Mutating a minibinder against CheD

The starting design was a 64-residue minibinder modelled against the probable chemoreceptor glutamine deamidase CheD from Pseudomonadota. Every structure and effect described here came from computation, and none was measured.

Target sequence: MPRHRLPGDGTPGRGKAVRRHNPLNNGLPRRVLHPGEYYCSRGPMVLSTLLGSCVSVCLYDERAGAMGMNHFLLAERRHDRTPLLSSEAGRYGIHAMELLVNRLLALGAQRRSLRAKAFGGANVLGVHASATEPAYRIGEVNVGFVREFLARDGIPLVAEDLGGSCARQVHFTSPDYAVYLRRIRSQVDQVAAEEQRYLDRSLIERDRRGSKAPIDYW

Starting binder sequence: MENFALEYTDEQLKEILEELKKEFDSVEKYEEDGNPHFVFRAKDGRKLTIFIHNNELYTVSDSR

A model of the two together, with the target as the first chain:
């Protein structure tokens, strides 16, 4: 079972005196993010999302007390040989990340203080993607994009659980910036169907804008 | 968001924890409000934290 192969982050952080509360029932405000959404906050809360092939990047600045989370899905043209961050998919991903980063900066975060945790990108939607838009595929573009963007921007990726074949439910909490993740094996088709509808809507809007319009993730 | 919870039987949870004990060098257990946490550590510095709530298993990424 690959569940125990989650990315290690290694830092123990706290001594025995620190108590940990159940993040699922701790009285904090909770916001659920759907595909294409992002949210940022300075106050203690829980940000939750459900991931199949979509990825979620959890950013935080501990000094500023700010955190944010997004949820997006990239597709690449089957024959595009452009380097990932310069590709059409990369431009959409960069826009999604800059929306998240810029909101955090508006809340008082500093780029040099941002840290990241990243999740998702399972091979769930890949089973369905070839039936809807034959010029596009998912492949590993979402996982590759997250790694390359964070490396280019110098944002440390301190924890991750990316790729694989299982859907994930994720809860990103403050003020401890912990992520609680459980893997979902049942009803993966329902997760994939929701992500497929999001992808189809995104690709239709991309075609309507044409090649001359700026990429607008929305 | 729909609830896609993957519940385990007590026997399945025991099997998972035993498999993790084979992979790691030590384990600490503590409970918070009746919900157990297990912290697995390897000699190479890897750490894995498991949180169990209503027979659902979470991994916890709590580094800063």
């Amino acid at each position: 079972m690959p569940r125990h192969r989650l990315p290690g982050d290694g830092t123990p952080g706290r001594g025995k005196a620190v108590r940990r509360h159940n993040p699922l029932n701790n009285g904090l405000p909770r916001r659920v993010l759907h595909p294409g959404e992002y949210y940022c906050s300075r106050g203690p809360m829980v940000l939750s999302t459900l991931l199949g092939s979509c990825v979620s990047v959890c950013l935080y600045d501990e000094r500023a007390g700010a955190m944010g989370m997004n949820h997006f899905l990239l597709a690449e043209r089957r024959h595009d040989r452009t380097p990932l961050l310069s590709s059409e998919a990369g431009r959409y991903g960069i826009h999604a990340m800059e929306l998240l980063v810029n909101r955090l900066l508006a809340l008082g975060a500093q780029r040099r203080s941002l840290r990241a945790k990243a999740f998702g990108g399972a091979n769930v939607l890949g089973v369905h993607a070839s039936a809807t838009e034959p010029a596009y595929r998912i492949g590993e573009v979402n996982v590759g994009f997250v790694r390359e963007f964070l490396a280019r921007d110098g944002i440390p990726l301190v924890a991750e659980d990316l790729g694989g074949s299982c859907a994930r439910q994720v809860h990103f909490t403050s003020p401890d910036y912990a992520v609680y993740l459980r893997r979902i094996r049942s009803q993966v088709d329902q997760v994939a169907a929701e992500e497929q509808r999001y992808l189809d809507r995104s690709l239709i809007e991309r075609d309507r804008r044409g090649s001359k319009a700026p990429i607008d993730y929305w | 968001m729909e609830n896609f919870a993957l519940e385990y039987t007590d026997e399945q949870l025991k099997e998972i924890l035993e498999e993790l004990k084979k992979e790691f060098d030590s384990v600490e257990k503590y409970e918070e409000d009746g919900n157990p946490h297990f912290v697995f550590r390897a000699k190479d510095g890897r750490k894995l934290t498991i949180f169990i709530h209503n027979n659902e298993l979470y991994t916890v990424s709590d580094s800063r």

The binder's fourth strand paired with a target strand, binder T59 and S61 forming backbone hydrogen bonds with target L181 and V179. Alongside, binder F51, Y58 and V60 gathered around target Y180. Salt bridges flanked the pairing, from binder E56 to target R182 and from binder R64 to target E62, while the binder's N-terminal loop lay against target L50.

1. F4Y and T59V together were predicted to bind far worse than the start, which was kept. Binder F4 had rested on target L50, Q187 and V191, and binder T59 had paired with target L181. The variant could not be placed reliably, and neither mutation could be blamed individually.

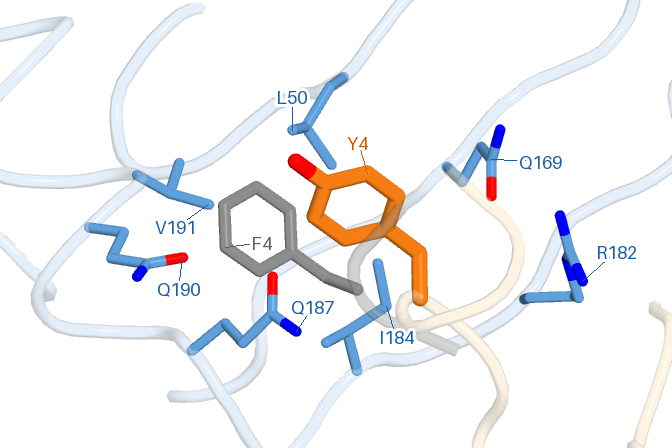
F4Y near target L50, Q187 and V191, with the old side chain gray, the new one orange and target residues blue. Here and below, any dashes link polar atoms that lie close in one sampled model; a bond that most other predictions lack is treated as absent in the text.

2. L57E, in the fourth strand, gave a much weaker expected binder and was dropped. The leucine had only grazed target L181 and R182, and the variant had no dependable pose, so contacts did not explain the loss. A charge here may have unsettled the pairing strand.

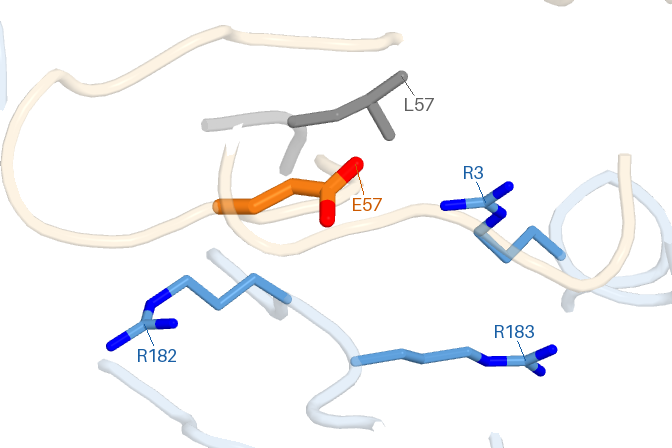
L57E laid onto the earlier pose, near target R3, R182 and R183.

3. S63Y left predicted binding about the same and was not kept. Although the pose shifted, this C-terminal loop position retained its hydrogen bond to target K117. That bond used the binder's backbone, which probably made the side chain matter little.

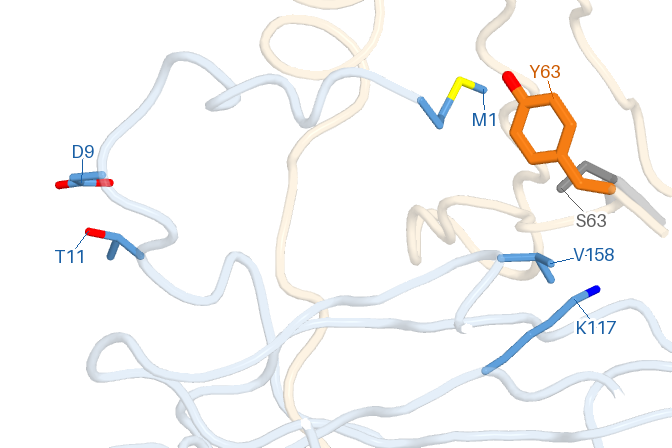
S63Y with target K117 and V158.

4. With F51H and T59L, the design was predicted to bind far worse, so the start remained the best design so far. Binder F51, on the third strand, had covered target N22, P23 and Y180, and binder T59 had bonded to the backbone of target L181. No reliable complex emerged. Either the more polar ring or the altered pairing strand could have been responsible.

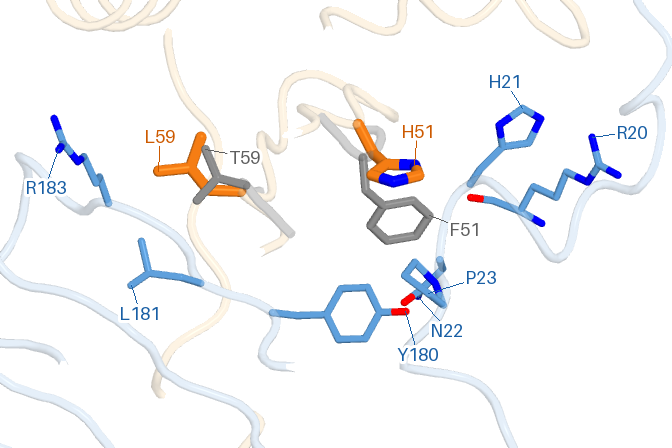
F51H and T59L with target N22, P23, Y180 and L181.

5. E32K was expected to be a stronger binder and became the best design so far. On the first strand, the glutamate had leaned on target R20, whereas the lysine formed a salt bridge with target D176. The pose shifted, bringing binder D33 against target N26 and taking binder M1 off target Q169. Reaching an acidic partner plausibly explained the benefit of reversing the charge.

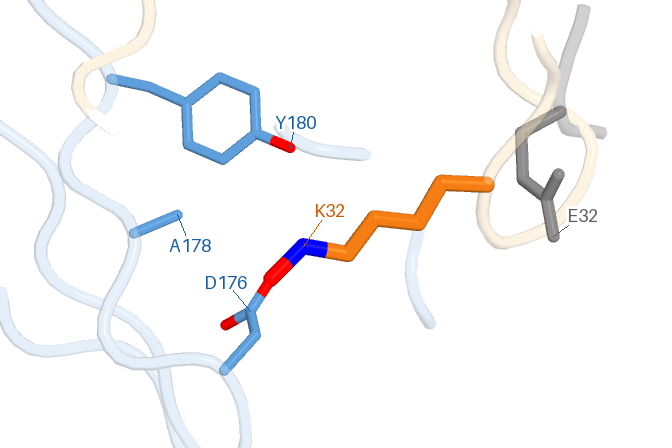
E32K, with the old binder laid onto the new pose, near target D176, A178 and Y180.

6. E56Y made predicted binding far worse and was discarded. This fourth-strand glutamate had lain against target R182 and formed a salt bridge with it. The variant had no trustworthy pose, and the likely cause was that a neutral ring could not replace the charge pair.

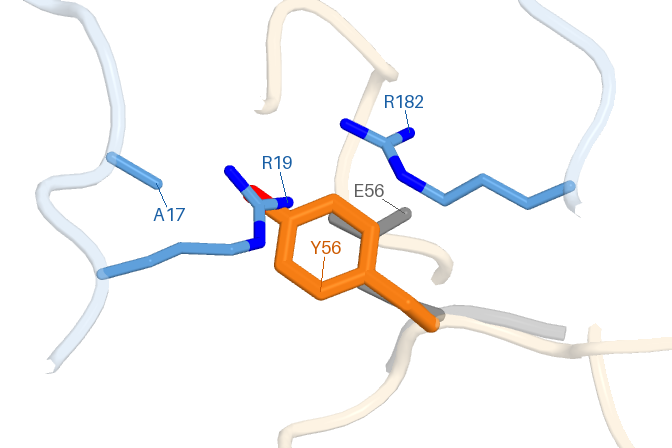
E56Y laid onto the earlier pose, near target A17, R19 and R182.

7. E2L was predicted to bind about as well as the best design so far and was left out. The glutamate's salt bridge from the N-terminal loop to target R30 disappeared, and leucine found no lasting partner. In the shifted pose, binder E7 also lost a hydrogen bond to target S186. Apparently these contacts contributed little.

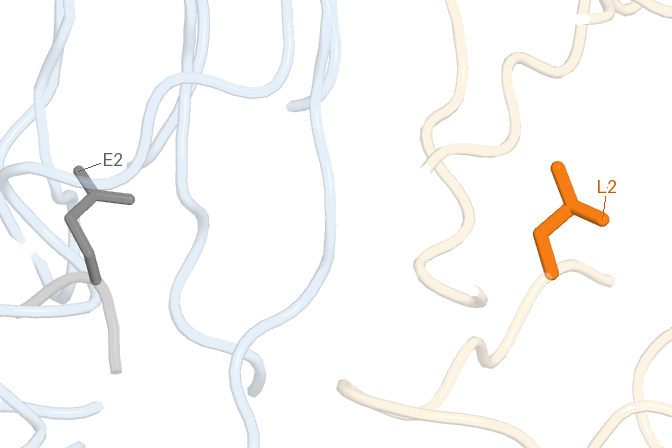
E2L, with the old binder laid onto the new pose.

8. D33N and F51M together were predicted to bind better, and both were carried forward. Binder loop residue D33 had touched target N26; in a shifted pose, the asparagine lay against target N25 as well and hydrogen-bonded to it through its own backbone. Binder F51 had by then rested on target L24 and Y180, and methionine kept only Y180. The closer loop contact may have helped, but neither mutation was tested alone.

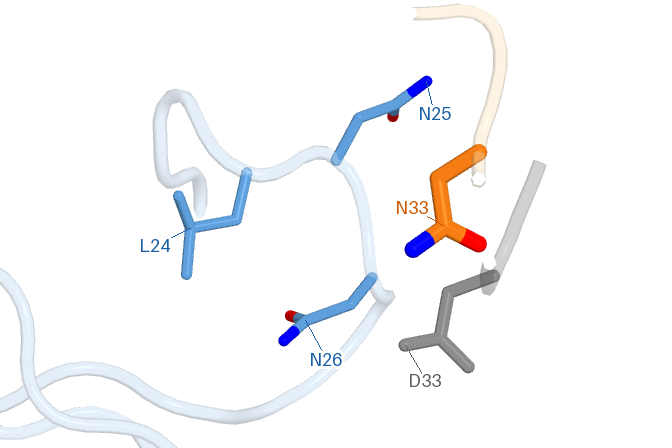
D33N beside target L24, N25 and N26.

9. Combining F4Y with Y58W made little difference to expected binding, and neither was kept. Binder F4 had contacted target I184, Q187 and Q190, while tyrosine merely brushed target S186. On the fourth strand, tryptophan retained target Y180, L181 and R182 and also reached P23, Q169 and H171. A gain may have offset a loss, or both mutations may have been neutral.

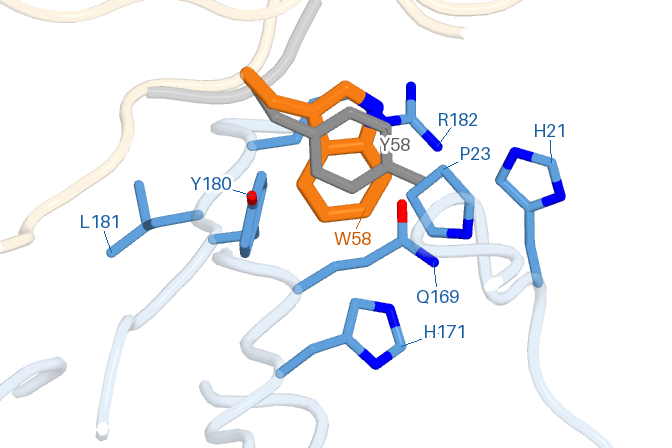
Y58W among target P23, Q169, H171, Y180 and R182.

10. F4E was predicted to bind much as before and was not adopted. The ring's packing against target I184, Q187 and Q190 gave way to a glancing contact with Q187. Tolerance of so different a side chain suggested that this loop position was contributing little at that stage.

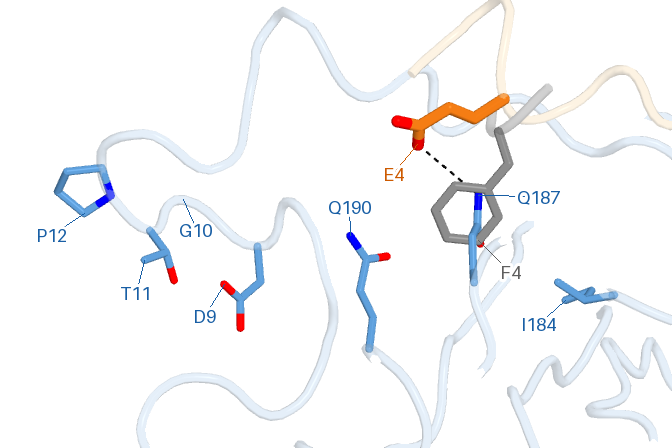
F4E near target I184, Q187 and Q190.

11. L6D produced an expected stronger binder, the new best design so far. The loop leucine had made no persistent target contact. Aspartate nestled against target I184, R185 and S186, hydrogen-bonding to the backbone of the latter two and to the S186 side chain, while its own backbone bonded to target R182. Binder F4 moved onto target C166 and R183. A short carboxylate readily accepts hydrogen bonds from backbone amides and serine, so it probably anchored the loop.

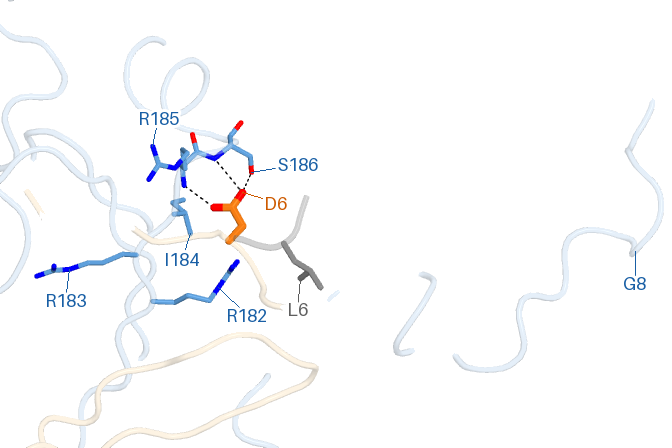
L6D beside target R182, I184, R185 and S186.

12. M51R was predicted to bind far worse and was rejected. Arginine kept the methionine's contact with target Y180 and added hydrogen bonds to the backbone of target P23 and L24. However, the pose shifted, binder N35 and H53 lost their bonds to target P23, and binder F4 left target I184. The long, charged side chain seemingly disrupted more than it added.

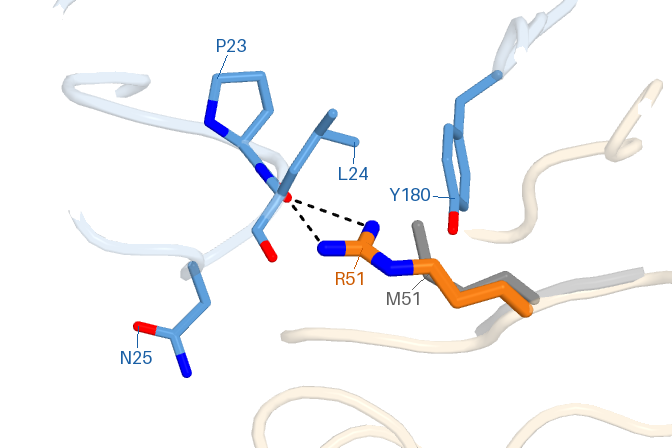
M51R with target P23, L24, N25 and Y180.

13. For N33H with S61W, expected binding stayed about level, and the pair was set aside. Histidine lay against target N25 and N26, as asparagine had. Tryptophan preserved the serine's backbone bonds on the fourth strand and added packing against target F119, A159, D161 and L181. Meanwhile binder S63 lost its bond to target K117, and binder R64 its salt bridge with target E62, perhaps cancelling any benefit.

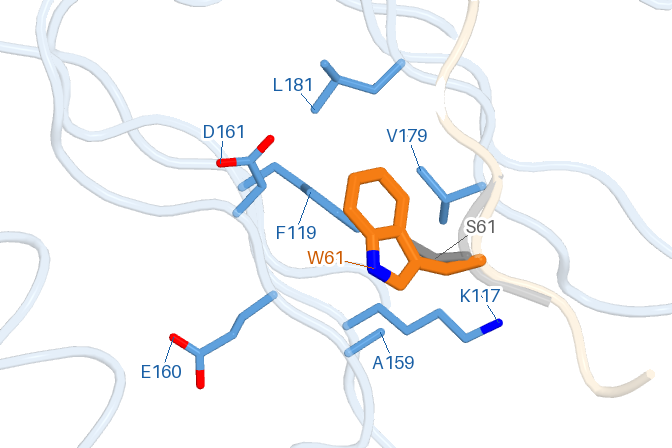
S61W among target K117, F119, A159, D161 and L181.

14. N35L plus R64K was predicted to bind about equally well and was not retained. On the second strand, leucine replaced hydrogen bonds to the backbone of target P23 and L24 with packing on L24. At the binder's C terminus, lysine kept the salt bridge with target E62 but lost the bond to the backbone of target D176. Positive charge may have sufficed there.

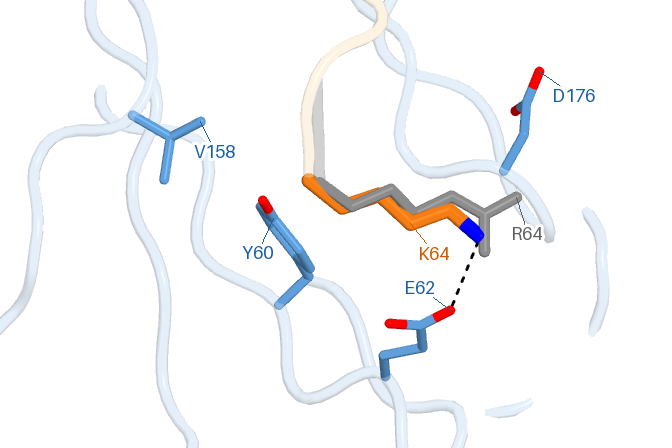
R64K near target Y60, E62, V158 and D176.

15. E2A and Y58E yielded a far weaker predicted binder, and both were dropped. Binder E2 had scarcely reached target R183, whereas binder Y58 had spread across target H171, Y180, L181 and R182. The variant could not be positioned with confidence. Since binder position 2 had earlier tolerated leucine, swapping the ring at 58 for a charge was the likelier cause, though it was not isolated.

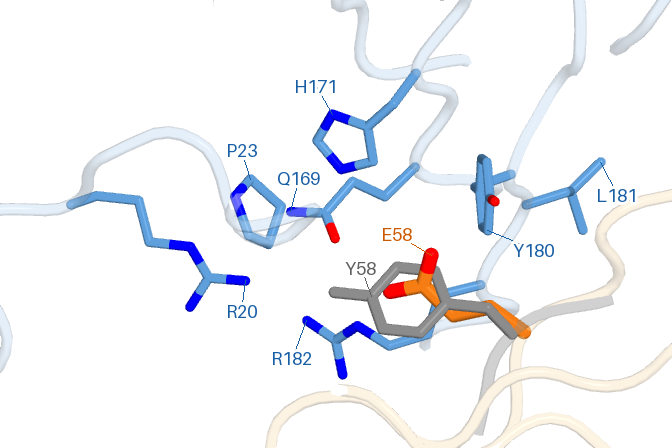
Y58E laid onto the earlier pose, near target H171, Y180, L181 and R182.

16. L57Y brought no appreciable change in predicted binding and was not kept. Like leucine, tyrosine only skimmed target L181 and R182. Set beside trial 2, this suggested that the position accepted a bulky, uncharged side chain more readily than an acidic one.

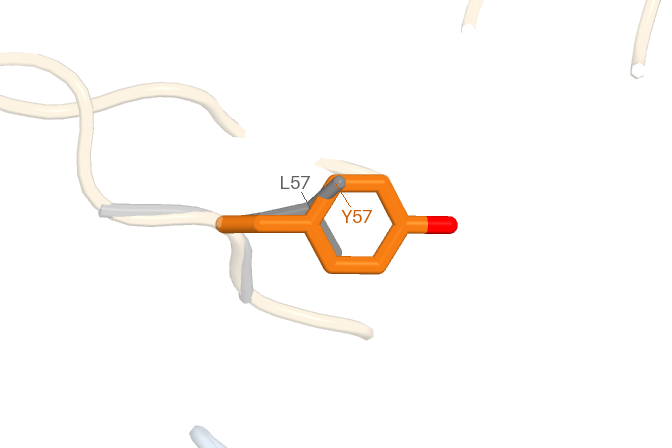
Close-up of L57Y on the binder.

The best design overall came from trial 11. It carried L6D, E32K, D33N and F51M and was predicted to bind far better than the start.

Final binder sequence: MENFADEYTDEQLKEILEELKKEFDSVEKYEKNGNPHFVFRAKDGRKLTIMIHNNELYTVSDSR

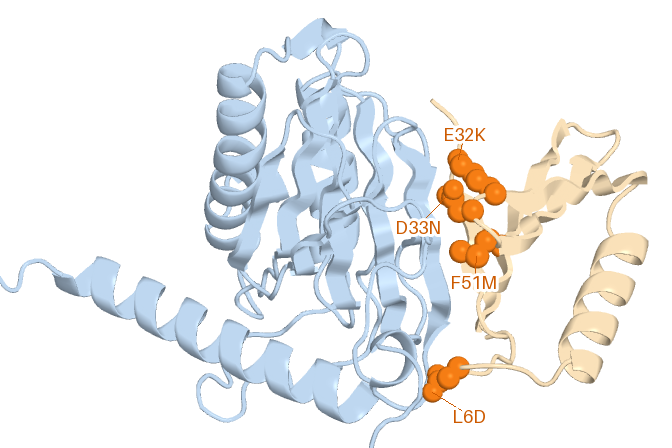
The final complex, with the target pale blue, the binder pale orange and side chains that differ from the start as orange spheres.

Against this target, the predictions favored a binder strand paired through positions 59 and 61 with target L181 and V179. Around target Y180, they favored an aromatic ring at binder position 58 and a nonpolar side chain at 51. Complementary charges framed this core: binder E56 facing target R182, binder K32 facing target D176, and a basic residue at binder position 64 facing target E62. Binder D6 suited the target loop at R185 and S186, and a neutral polar residue at binder position 33 fitted target N25 and N26.

On the binder, the predictions disfavored tyrosine at 56, glutamate at 57, arginine at 51 and probably glutamate at 58. Keeping T59 looked prudent, although it was only ever changed alongside another residue. Variants with tryptophan at 58 or 61 gained contacts there without better predicted binding, so matching the target's charges and hydrogen-bonding groups appeared more useful than adding bulk.